The target is a LuxR family transcriptional regulator from Bacteroidota.

Target sequence: MLRIAIADDHTLFRKSLHLLIGTFDQMTVVLEASSGIELLKKLDAISTDILLLDLQMPEMDGFETCIKVKQLYPEIKILILTQLDEVETIKKAMTMGVQGYFTKNTPPNELENAILKMHDNGFYFEKDLTSIITEIHKNPSFKFDPGKEIIFTARELEIIELTAIGLKAKEIAEKLFISTKTVNAHKQNIQQKYGFETMMSAILYSIHHQIITLKDLDKNR

Starting minibinder sequence: SSNMTEEEKKEEGKRIAQLMLPYVSHPKVKISDEDVREIVEELRKQGLDEYIEELLALARAKQ

The two are predicted to dock like this:
């Protein structure tokens, strides 16, 4: 049972989202907040697995809230759910290490899948990551440096590549003839072994250092 | 949000109401009498009364 927090300053949307998530068998809403400040006050007392976070909140915007949540509650996975759809906004969110990014137009069934994919894969973004990854690769200020040269194993590379093209853990498991639990263990081990906060960080590192290429990602889609 | 004109706040409220409707319309979503009251109160507060009848029709259809 996934414990969901919702932070959004629009009462109508926040209530509708709560009602919708209440129909998803594998999750429950445990916390609502109308601001980043209110969210941070409540998180100490309420165990949360996933935060659905709006970027456009008063006083403390969603990016500042994201930074504070990642600092104080590093186990919480952050899915951005917002009306903002600009490439620069999505790029900023990805470089901050959020686990997912969706618009508030996301249909009900796709939202359930997005939350489950994000939980299974460590992240989930729109299927066409190539344009966004290309823009991040061009960004000279993007830096992730684990302090040593990384040489991934063949299995680690397979997990990174299949995750980068948006396959769910179950789909990766089927493709590699292993269990979903084993796929998730590989993802967690990659992050711990090399010091990546998210699988997205591992993917961006791999592209930036030419360990995998955009051509390879397009081929596998 | 707090930096917006009253006209901009109204238009944002309309956009949010339109985003809400597909979620509450989902066949598996149950809307209690308390939920209806709270949503109607918020719609009136924001001057979005045009959505109240649609919400009430939705709630009746789900019963």
């Amino acid at each position: 049972m996934l414990r969901i927090a919702i932070a959004d300053d629009h009462t109508l949307f926040r209530k509708s989202l709560h009602l919708l998530i209440g129909t998803f068998d594998q999750m429950t809403v445990v916390l609502e907040a109308s601001s980043g400040i209110e969210l941070l006050k409540k998180l100490d007392a309420i165990s949360t697995d996933i935060l659905l976070l709006d970027l456009q909140m008063p006083e403390m915007d969603g990016f500042e809230t994201c930074i504070k949540v990642k600092q104080l509650y590093p186990e919480i996975k952050i899915l951005i759910l917002t009306q903002l759809d600009e490439v620069e906004t999505i790029k900023k969110a990805m470089t901050m290490g959020v686990q997912g990014y969706f618009t508030k137009n996301t249909p009900p069934n796709e939202l359930e899948n997005a939350i489950l994919k994000m939980h299974d894969n460590g992240f989930y973004f729109e299927k066409d990551l190539t344009s966004i990854i290309t823009e991040i690769h061009k960004n000279p200020s993007f830096k992730f440096d684990p302090g040593k040269e990384i040489i991934f194993t063949a299995r680690e590379l397979e997990i990174i590549e299949l995750t980068a093209i948006g396959l769910k853990a179950k789909e990766i498991a089927e493709k590699l003839f292993i269990s979903t639990k084993t796929v998730n263990a590989h993802k967690q081990n990659i992050q711990q072994k090399y010091g990546f906060e998210t699988m997205m960080s591992a993917i961006l590192y791999s592209i930036h250092h030419q360990i995998i290429t955009l051509k390879d990602l397009d081929k596998n889609r | 949000s707090s930096n917006m004109t009253e006209e901009e706040k109204k238009e944002e409220g309309k956009r949010i109401a339109q985003l809400m409707l597909p979620y509450v319309s989902h066949p598996k979503v149950k809307i209690s009498d308390e939920d209806v009251r709270e949503i109607v109160e918020e719609l009136r507060k924001q001057g979005l009364d045009e959505y109240i009848e649609e919400l009430l029709a939705l709630a009746r259809a789900k019963q």

All structures and binding outcomes described here are computed, and none has been measured.

## Step 1: Positions 19 and 23

Swapping Leu19→Thr + Tyr23→Trp in the binder's first helix makes predicted binding much weaker. Leu19 lies against the target's Phe13, Gln83, Lys104 and Asn105, of which the smaller threonine reaches only Phe13. Tyr23 occupies a largely hydrophobic patch formed by target Phe13, Ser16, Leu17, Leu20, Pro108 and Leu111, and hydrogen-bonds to the backbone of Thr106. Tryptophan keeps the nonpolar contacts but loses Ser16 and that bond. Either swap could be responsible, and the starting design remains the running best.

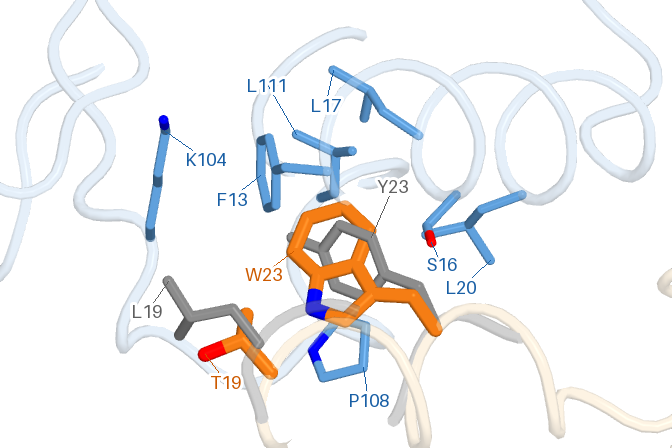
Leu19→Thr + Tyr23→Trp near target Phe13, Leu20 and Pro108, with old side chains in gray, new ones in orange and target residues in blue. These views use one predicted model apiece and draw its polar contacts as dashes; the text goes by what most predictions agree on, which may be fewer bonds.

## Step 2: Positions 19 and 23

With Leu19→Ile + Tyr23→His, the design ranks about level with the running best. The binder shifts: Ile19 has no lasting contact, and His23 rests on the target's Leu19, Leu20 and Thr23. Contacts with target His10 disappear, while binder Lys28 gains a salt bridge to Asp25. The new arrangement may offset what is lost, but neither swap is kept.

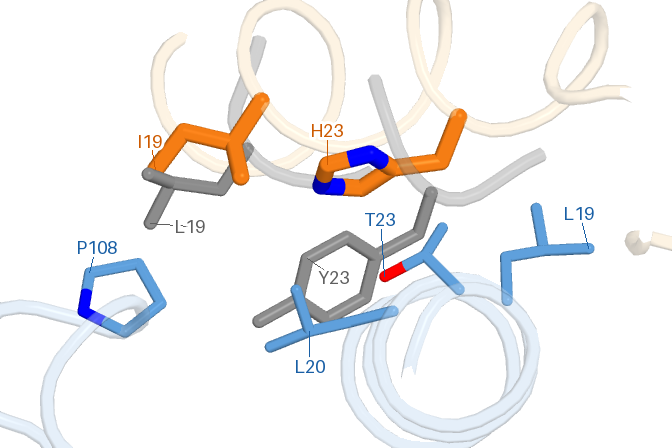
Leu19→Ile + Tyr23→His beside target Leu19, Leu20 and Thr23, with the old binder laid onto the new pose.

## Step 3: Position 26

His26→Ser, in the loop after the binder's first helix, is predicted to impair binding. Histidine touches both Leu20 and Pro108 of the target, whereas serine touches only Pro108. The short side chain probably leaves part of this nonpolar surface uncovered, and His26 stays.

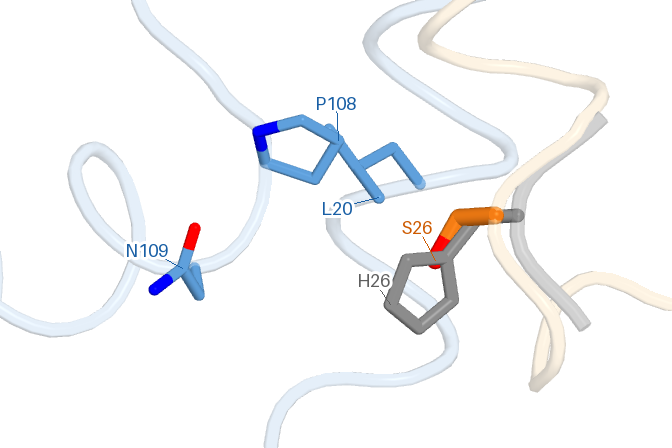
His26→Ser near target Leu20, Pro108 and Asn109.

## Step 4: Positions 20 and 23

Met20→Leu + Tyr23→Phe comes out far behind in the prediction. The binder is displaced, so position 20 trades target Leu12 for target Leu19 while keeping Ser16, and the ring at 23 moves to target Leu19, Leu20 and Thr23. Binder Leu19 loses Phe13 and Gln83. Although binder Lys28 pairs with Asp25, binder Asp35 now lies near the target's Glu32, where like charges may repel. Both swaps are discarded.

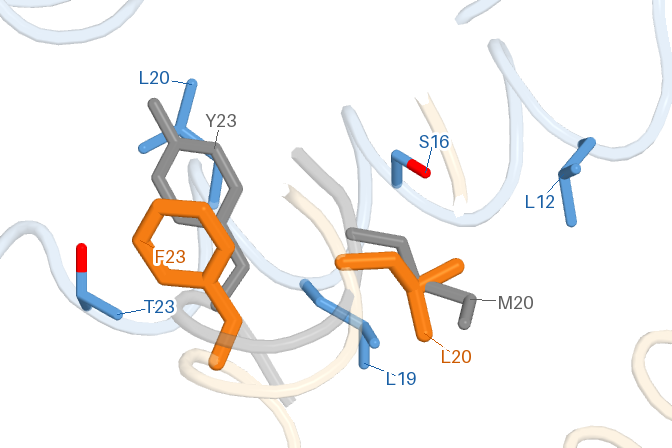
Met20→Leu + Tyr23→Phe near target Ser16, Leu19 and Leu20, with the old binder laid onto the new pose.

## Step 5: Position 23

On its own, Tyr23→Phe ranks worse than the running best. The ring stays in its patch but no longer reaches target Leu111, and without a hydroxyl it cannot bond to the Thr106 backbone. The tip of tyrosine thus seems to improve the fit, and it is retained. The loss is smaller than in step 4, suggesting that Met20→Leu adds a cost there.

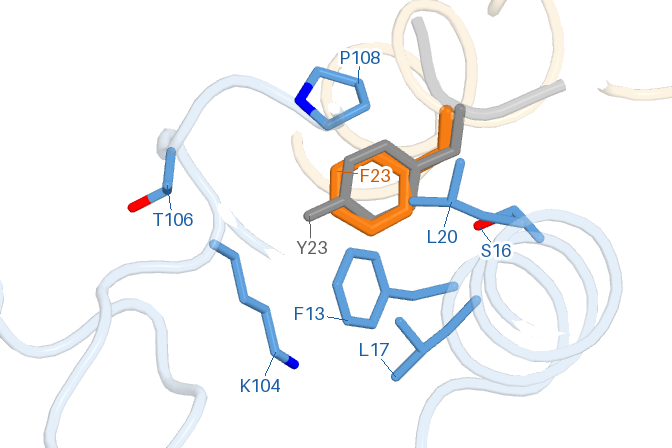
Tyr23→Phe among target Phe13, Leu17, Leu20, Thr106 and Pro108.

## Step 6: Positions 23 and 43

Tyr23→Phe + Leu43→Ala is computed to be strongly unfavorable. Phe23 again lacks the Thr106 bond and the Leu111 contact, and also loses target Ser16. Ala43, in the binder's second helix, still touches target Leu12 but offers much less nonpolar surface than leucine. New contacts from binder Pro22 to Pro108 and from binder Ile52 to Leu12 do not compensate. Since Tyr23→Phe alone costs less, shortening Leu43 probably deepens the loss. The running best is unchanged.

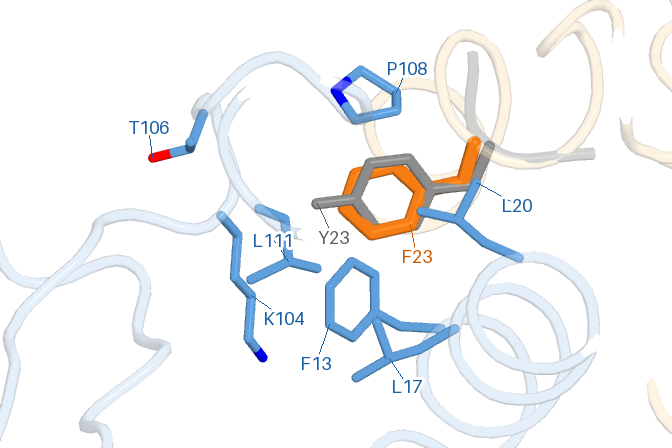
Tyr23→Phe, from the pair with Leu43→Ala, near target Phe13, Leu20 and Pro108.

## Step 7: Positions 28 and 43

Predicted binding is far weaker with Lys28→His + Leu43→Tyr. In the running best, the binder's loop residue Lys28 leans on target Thr23, and Leu43 on target Leu12. The variant cannot be placed reliably on the target, so there are no new contacts to explain the result. It is set aside.

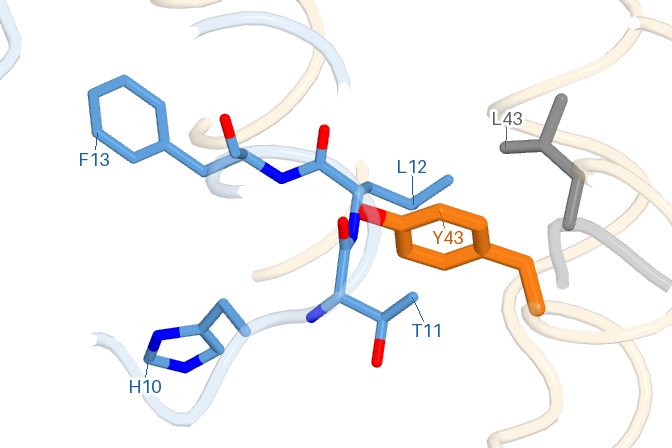
Leu43→Tyr near target His10, Thr11, Leu12 and Phe13, with the variant laid onto the earlier design's pose.

## Step 8: Position 22

Pro22→Thr is predicted to improve binding, and the variant becomes the running best. The contacts do not explain why. Proline only grazes target Pro108, and threonine makes no consistent contact. Binder Leu19 even loses Gln83 and Asn105, and Tyr23 loses its bond to Thr106, so that bond appears dispensable. One possibility is that the first helix benefits from regaining the backbone NH that proline lacks.

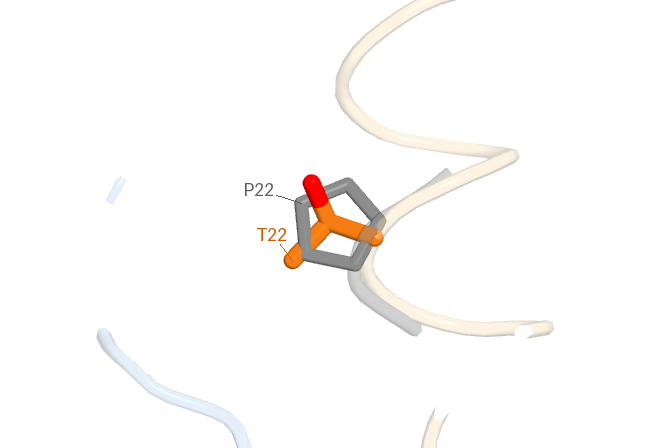
Pro22→Thr, with no target residue close enough to be drawn.

## Step 9: Positions 16 and 24

Ile16→Ser + Val24→Leu comes out ahead in the prediction and is carried forward with Thr22. Serine keeps isoleucine's contact with target His10 but gives up Phe13. Where Val24 only brushes target Ser16, the longer leucine settles against both Ser16 and Leu19 on that target helix. Elsewhere, binder Glu12 packs against His10, Leu19 regains Gln83 and Thr22 meets Pro108, while His26 and Val29 lose some contacts. Fuller packing at 24 is a plausible cause, but the two swaps cannot be credited separately.

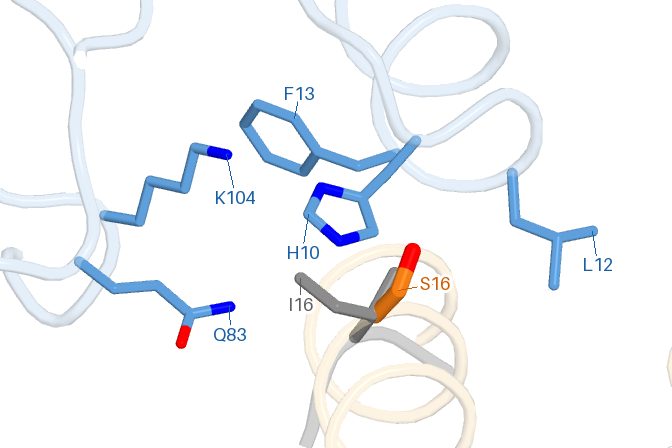
Ile16→Ser, from the pair with Val24→Leu, near target His10, Leu12 and Phe13.

## Step 10: Positions 24 and 42

Leu24→Tyr + Glu42→Asn ranks far below the running best. Tyrosine reaches the same target residues as leucine, Ser16 and Leu19. In the second helix, Asn42 keeps target Leu12 but loses Thr11. Binder Ile39 gains Leu12, yet Asp35 loses its salt bridge to target Lys15 and its packing there and on Leu19. The bulkier ring, the loss of an acid, or both may unsettle the second helix. Neither swap is adopted.

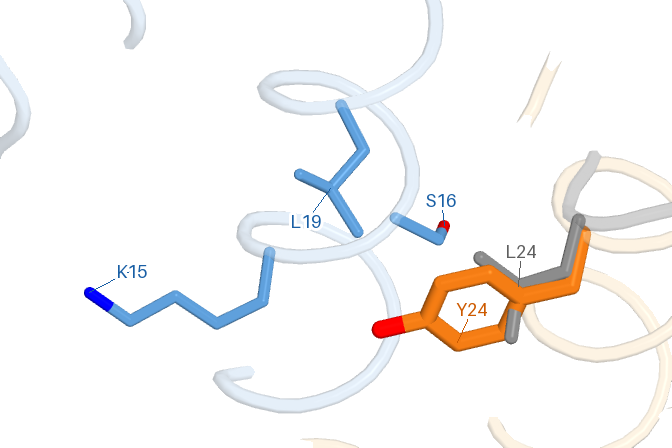
Leu24→Tyr, from the pair with Glu42→Asn, beside target Lys15, Ser16 and Leu19.

## Step 11: Position 28

Lys28→Arg leaves predicted binding essentially unchanged. Arginine preserves the contact with target Thr23, adds a hydrogen bond to its backbone and forms a salt bridge with Glu112. Such polar contacts compete with water, which may be why they bring no clear gain. The running best keeps lysine.

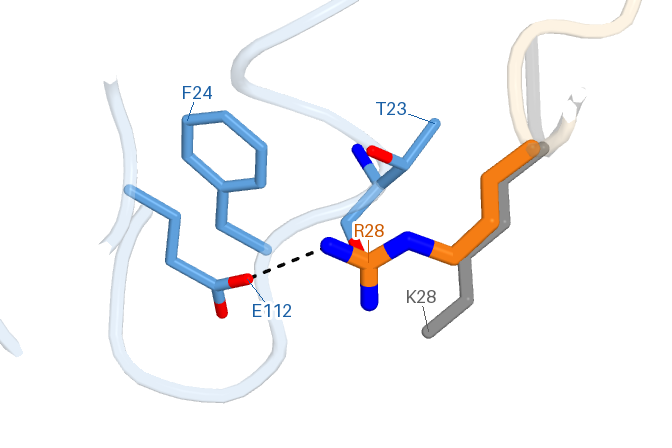
Lys28→Arg near target Thr23, Phe24 and Glu112.

## Step 12: Position 43

Leu43→Tyr alone is predicted to impair binding severely and is dropped. Tyrosine still touches target Leu12, and the only contact lost is between binder Ile39 and target Lys15, which hardly explains so large an effect. Together with steps 6 and 7, the result suggests a site sized for leucine, with alanine too small and tyrosine too bulky or polar.

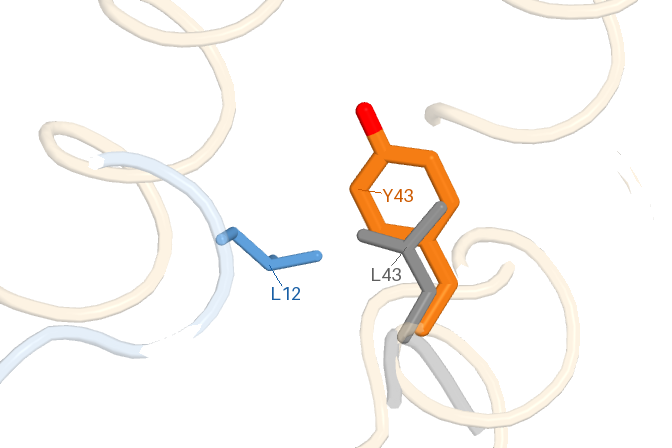
Leu43→Tyr against target Leu12.

## Step 13: Positions 19 and 20

The pair Leu19→Asn + Met20→Tyr is computed to be highly unfavorable. Asparagine keeps target Phe13 and Lys104 but loses Gln83, and places a polar amide against an aromatic ring. Tyr20 keeps target Leu12 without methionine's contact with Ser16. Binder Ser16, Thr22 and Leu24 also lose contacts. Tyr23 recovers Leu111 and the Thr106 bond, and His26 regains Pro108, but these gains apparently cannot make up for poorer packing along the helix. Leu19 and Met20 remain.

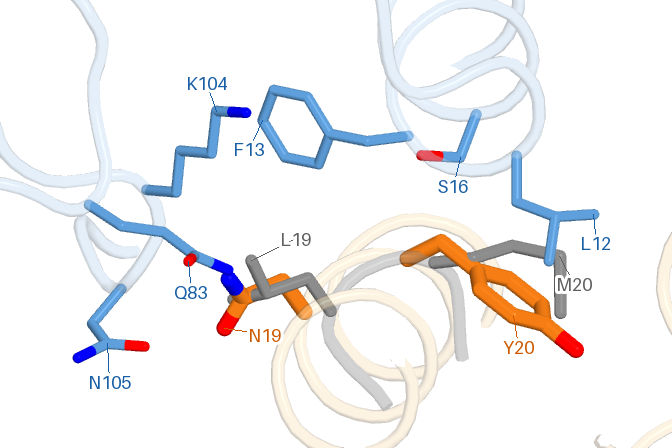
Leu19→Asn + Met20→Tyr near target Leu12, Phe13, Ser16, Gln83 and Lys104.

## Step 14: Position 15

Arg15→Leu makes no appreciable difference to the ranking. Arginine, in the binder's first helix, hydrogen-bonds to target Asn105, whereas leucine only skims Gln83. The bond therefore seems to contribute little, and the running best stands.

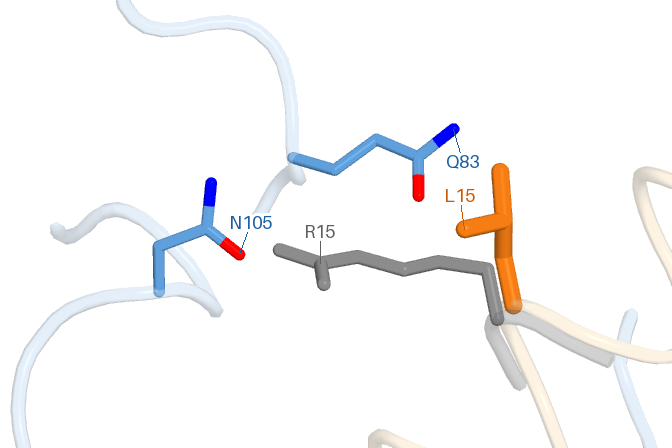
Arg15→Leu near target Gln83 and Asn105.

## Step 15: Positions 17 and 23

Ala17→Leu + Tyr23→Ala gives weaker predicted binding. Ala17 lies at the fringe of target Leu12, and leucine finds no stable partner. Removing the ring at 23 gives up target Phe13, Leu17, Leu20 and Pro108, leaving alanine against target Leu19 in a shifted pose. Binder Glu12 moves its hydrogen bond from His10 to Gln83, and binder Leu19 trades Phe13 for Pro108. Losing the ring is the likelier cause, though it is not isolated here. The variant is not kept.

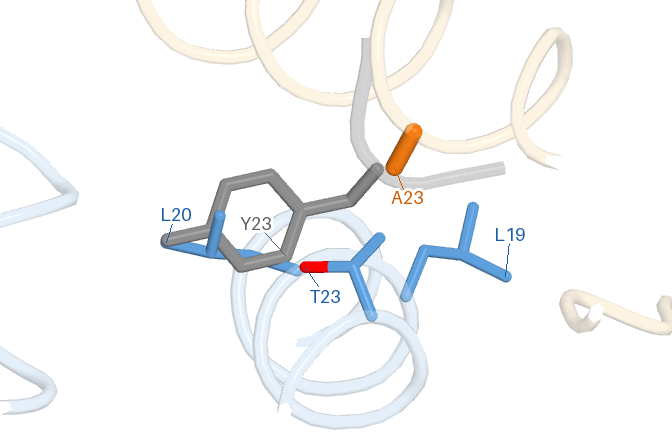
Tyr23→Ala near target Leu19, Leu20 and Thr23, with the old binder laid onto the new pose.

## Step 16: Positions 12 and 39

Glu12→Asp + Ile39→Val comes out about even in the prediction. The shorter acid still packs against and hydrogen-bonds to target His10. In the second helix, valine only lightly touches target Leu12 and Lys15, where isoleucine rests on Lys15. These conservative swaps seem tolerated together, but are not carried forward.

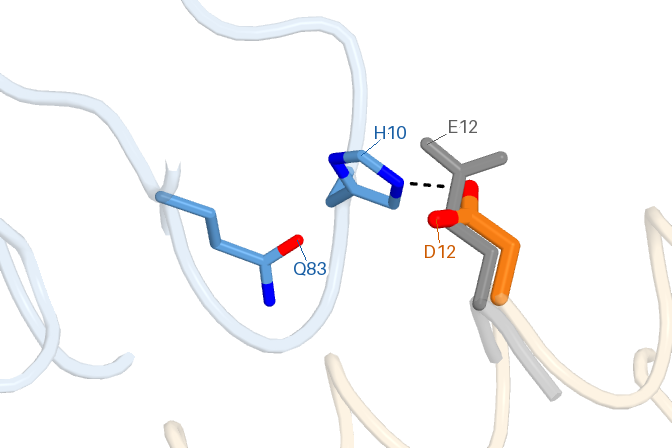
Glu12→Asp, from the pair with Ile39→Val, near target His10 and Gln83.

## What the predictions favor

The best design overall is that of step 9, carrying Ile16→Ser + Pro22→Thr + Val24→Leu. It ranks better than the start, and its interface is predicted with confidence.

Final sequence: SSNMTEEEKKEEGKRSAQLMLTYLSHPKVKISDEDVREIVEELRKQGLDEYIEELLALARAKQ

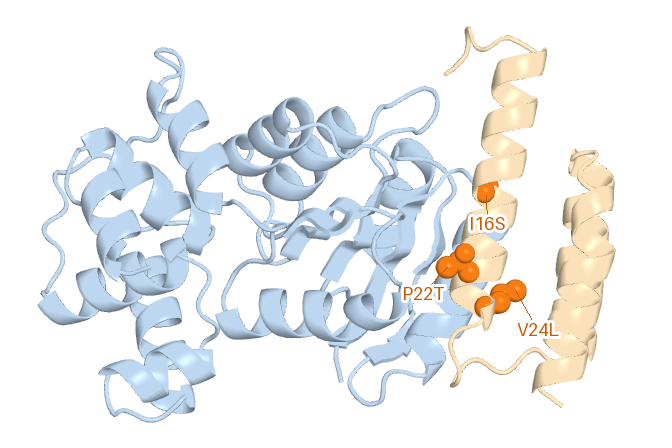
The final complex, with the target in pale blue, the binder in pale orange and side chains that differ from the start as orange spheres.

The predictions favor a binder whose first helix covers the target's nonpolar surface with well-fitted side chains. Tyrosine at 23 suits the patch of target Phe13, Leu17, Leu20 and Pro108, even without its hydrogen bond. Beside it, the preferred residues are Leu19 against target Phe13, Gln83 and Lys104, and Met20 against target Leu12 and Ser16, although neither is varied alone. Threonine is favored over proline at 22, and leucine at 24 is favored in combination with serine at 16. The loop does better with histidine than serine at 26, over target Leu20.

In the second helix, the predictions favor leucine at 43 against target Leu12. The best design also retains Asp35 and Glu38 as acidic partners for target Lys15, and Glu42 against Thr11 and Leu12. There is latitude at the edges, with either acid at 12 facing target His10, lysine or arginine at 28, and arginine or leucine at 15.

The clearest things to avoid are tyrosine at 43, phenylalanine at 23 and serine at 26, each computed to be unfavorable alone. Small polar residues at 19, tyrosine at 20 or 24, tryptophan or alanine at 23, and alanine at 43 are also suspect, on the less certain evidence of paired swaps. Overall, predicted binding to this target appears to depend more on side-chain fit than on added hydrogen bonds or salt bridges.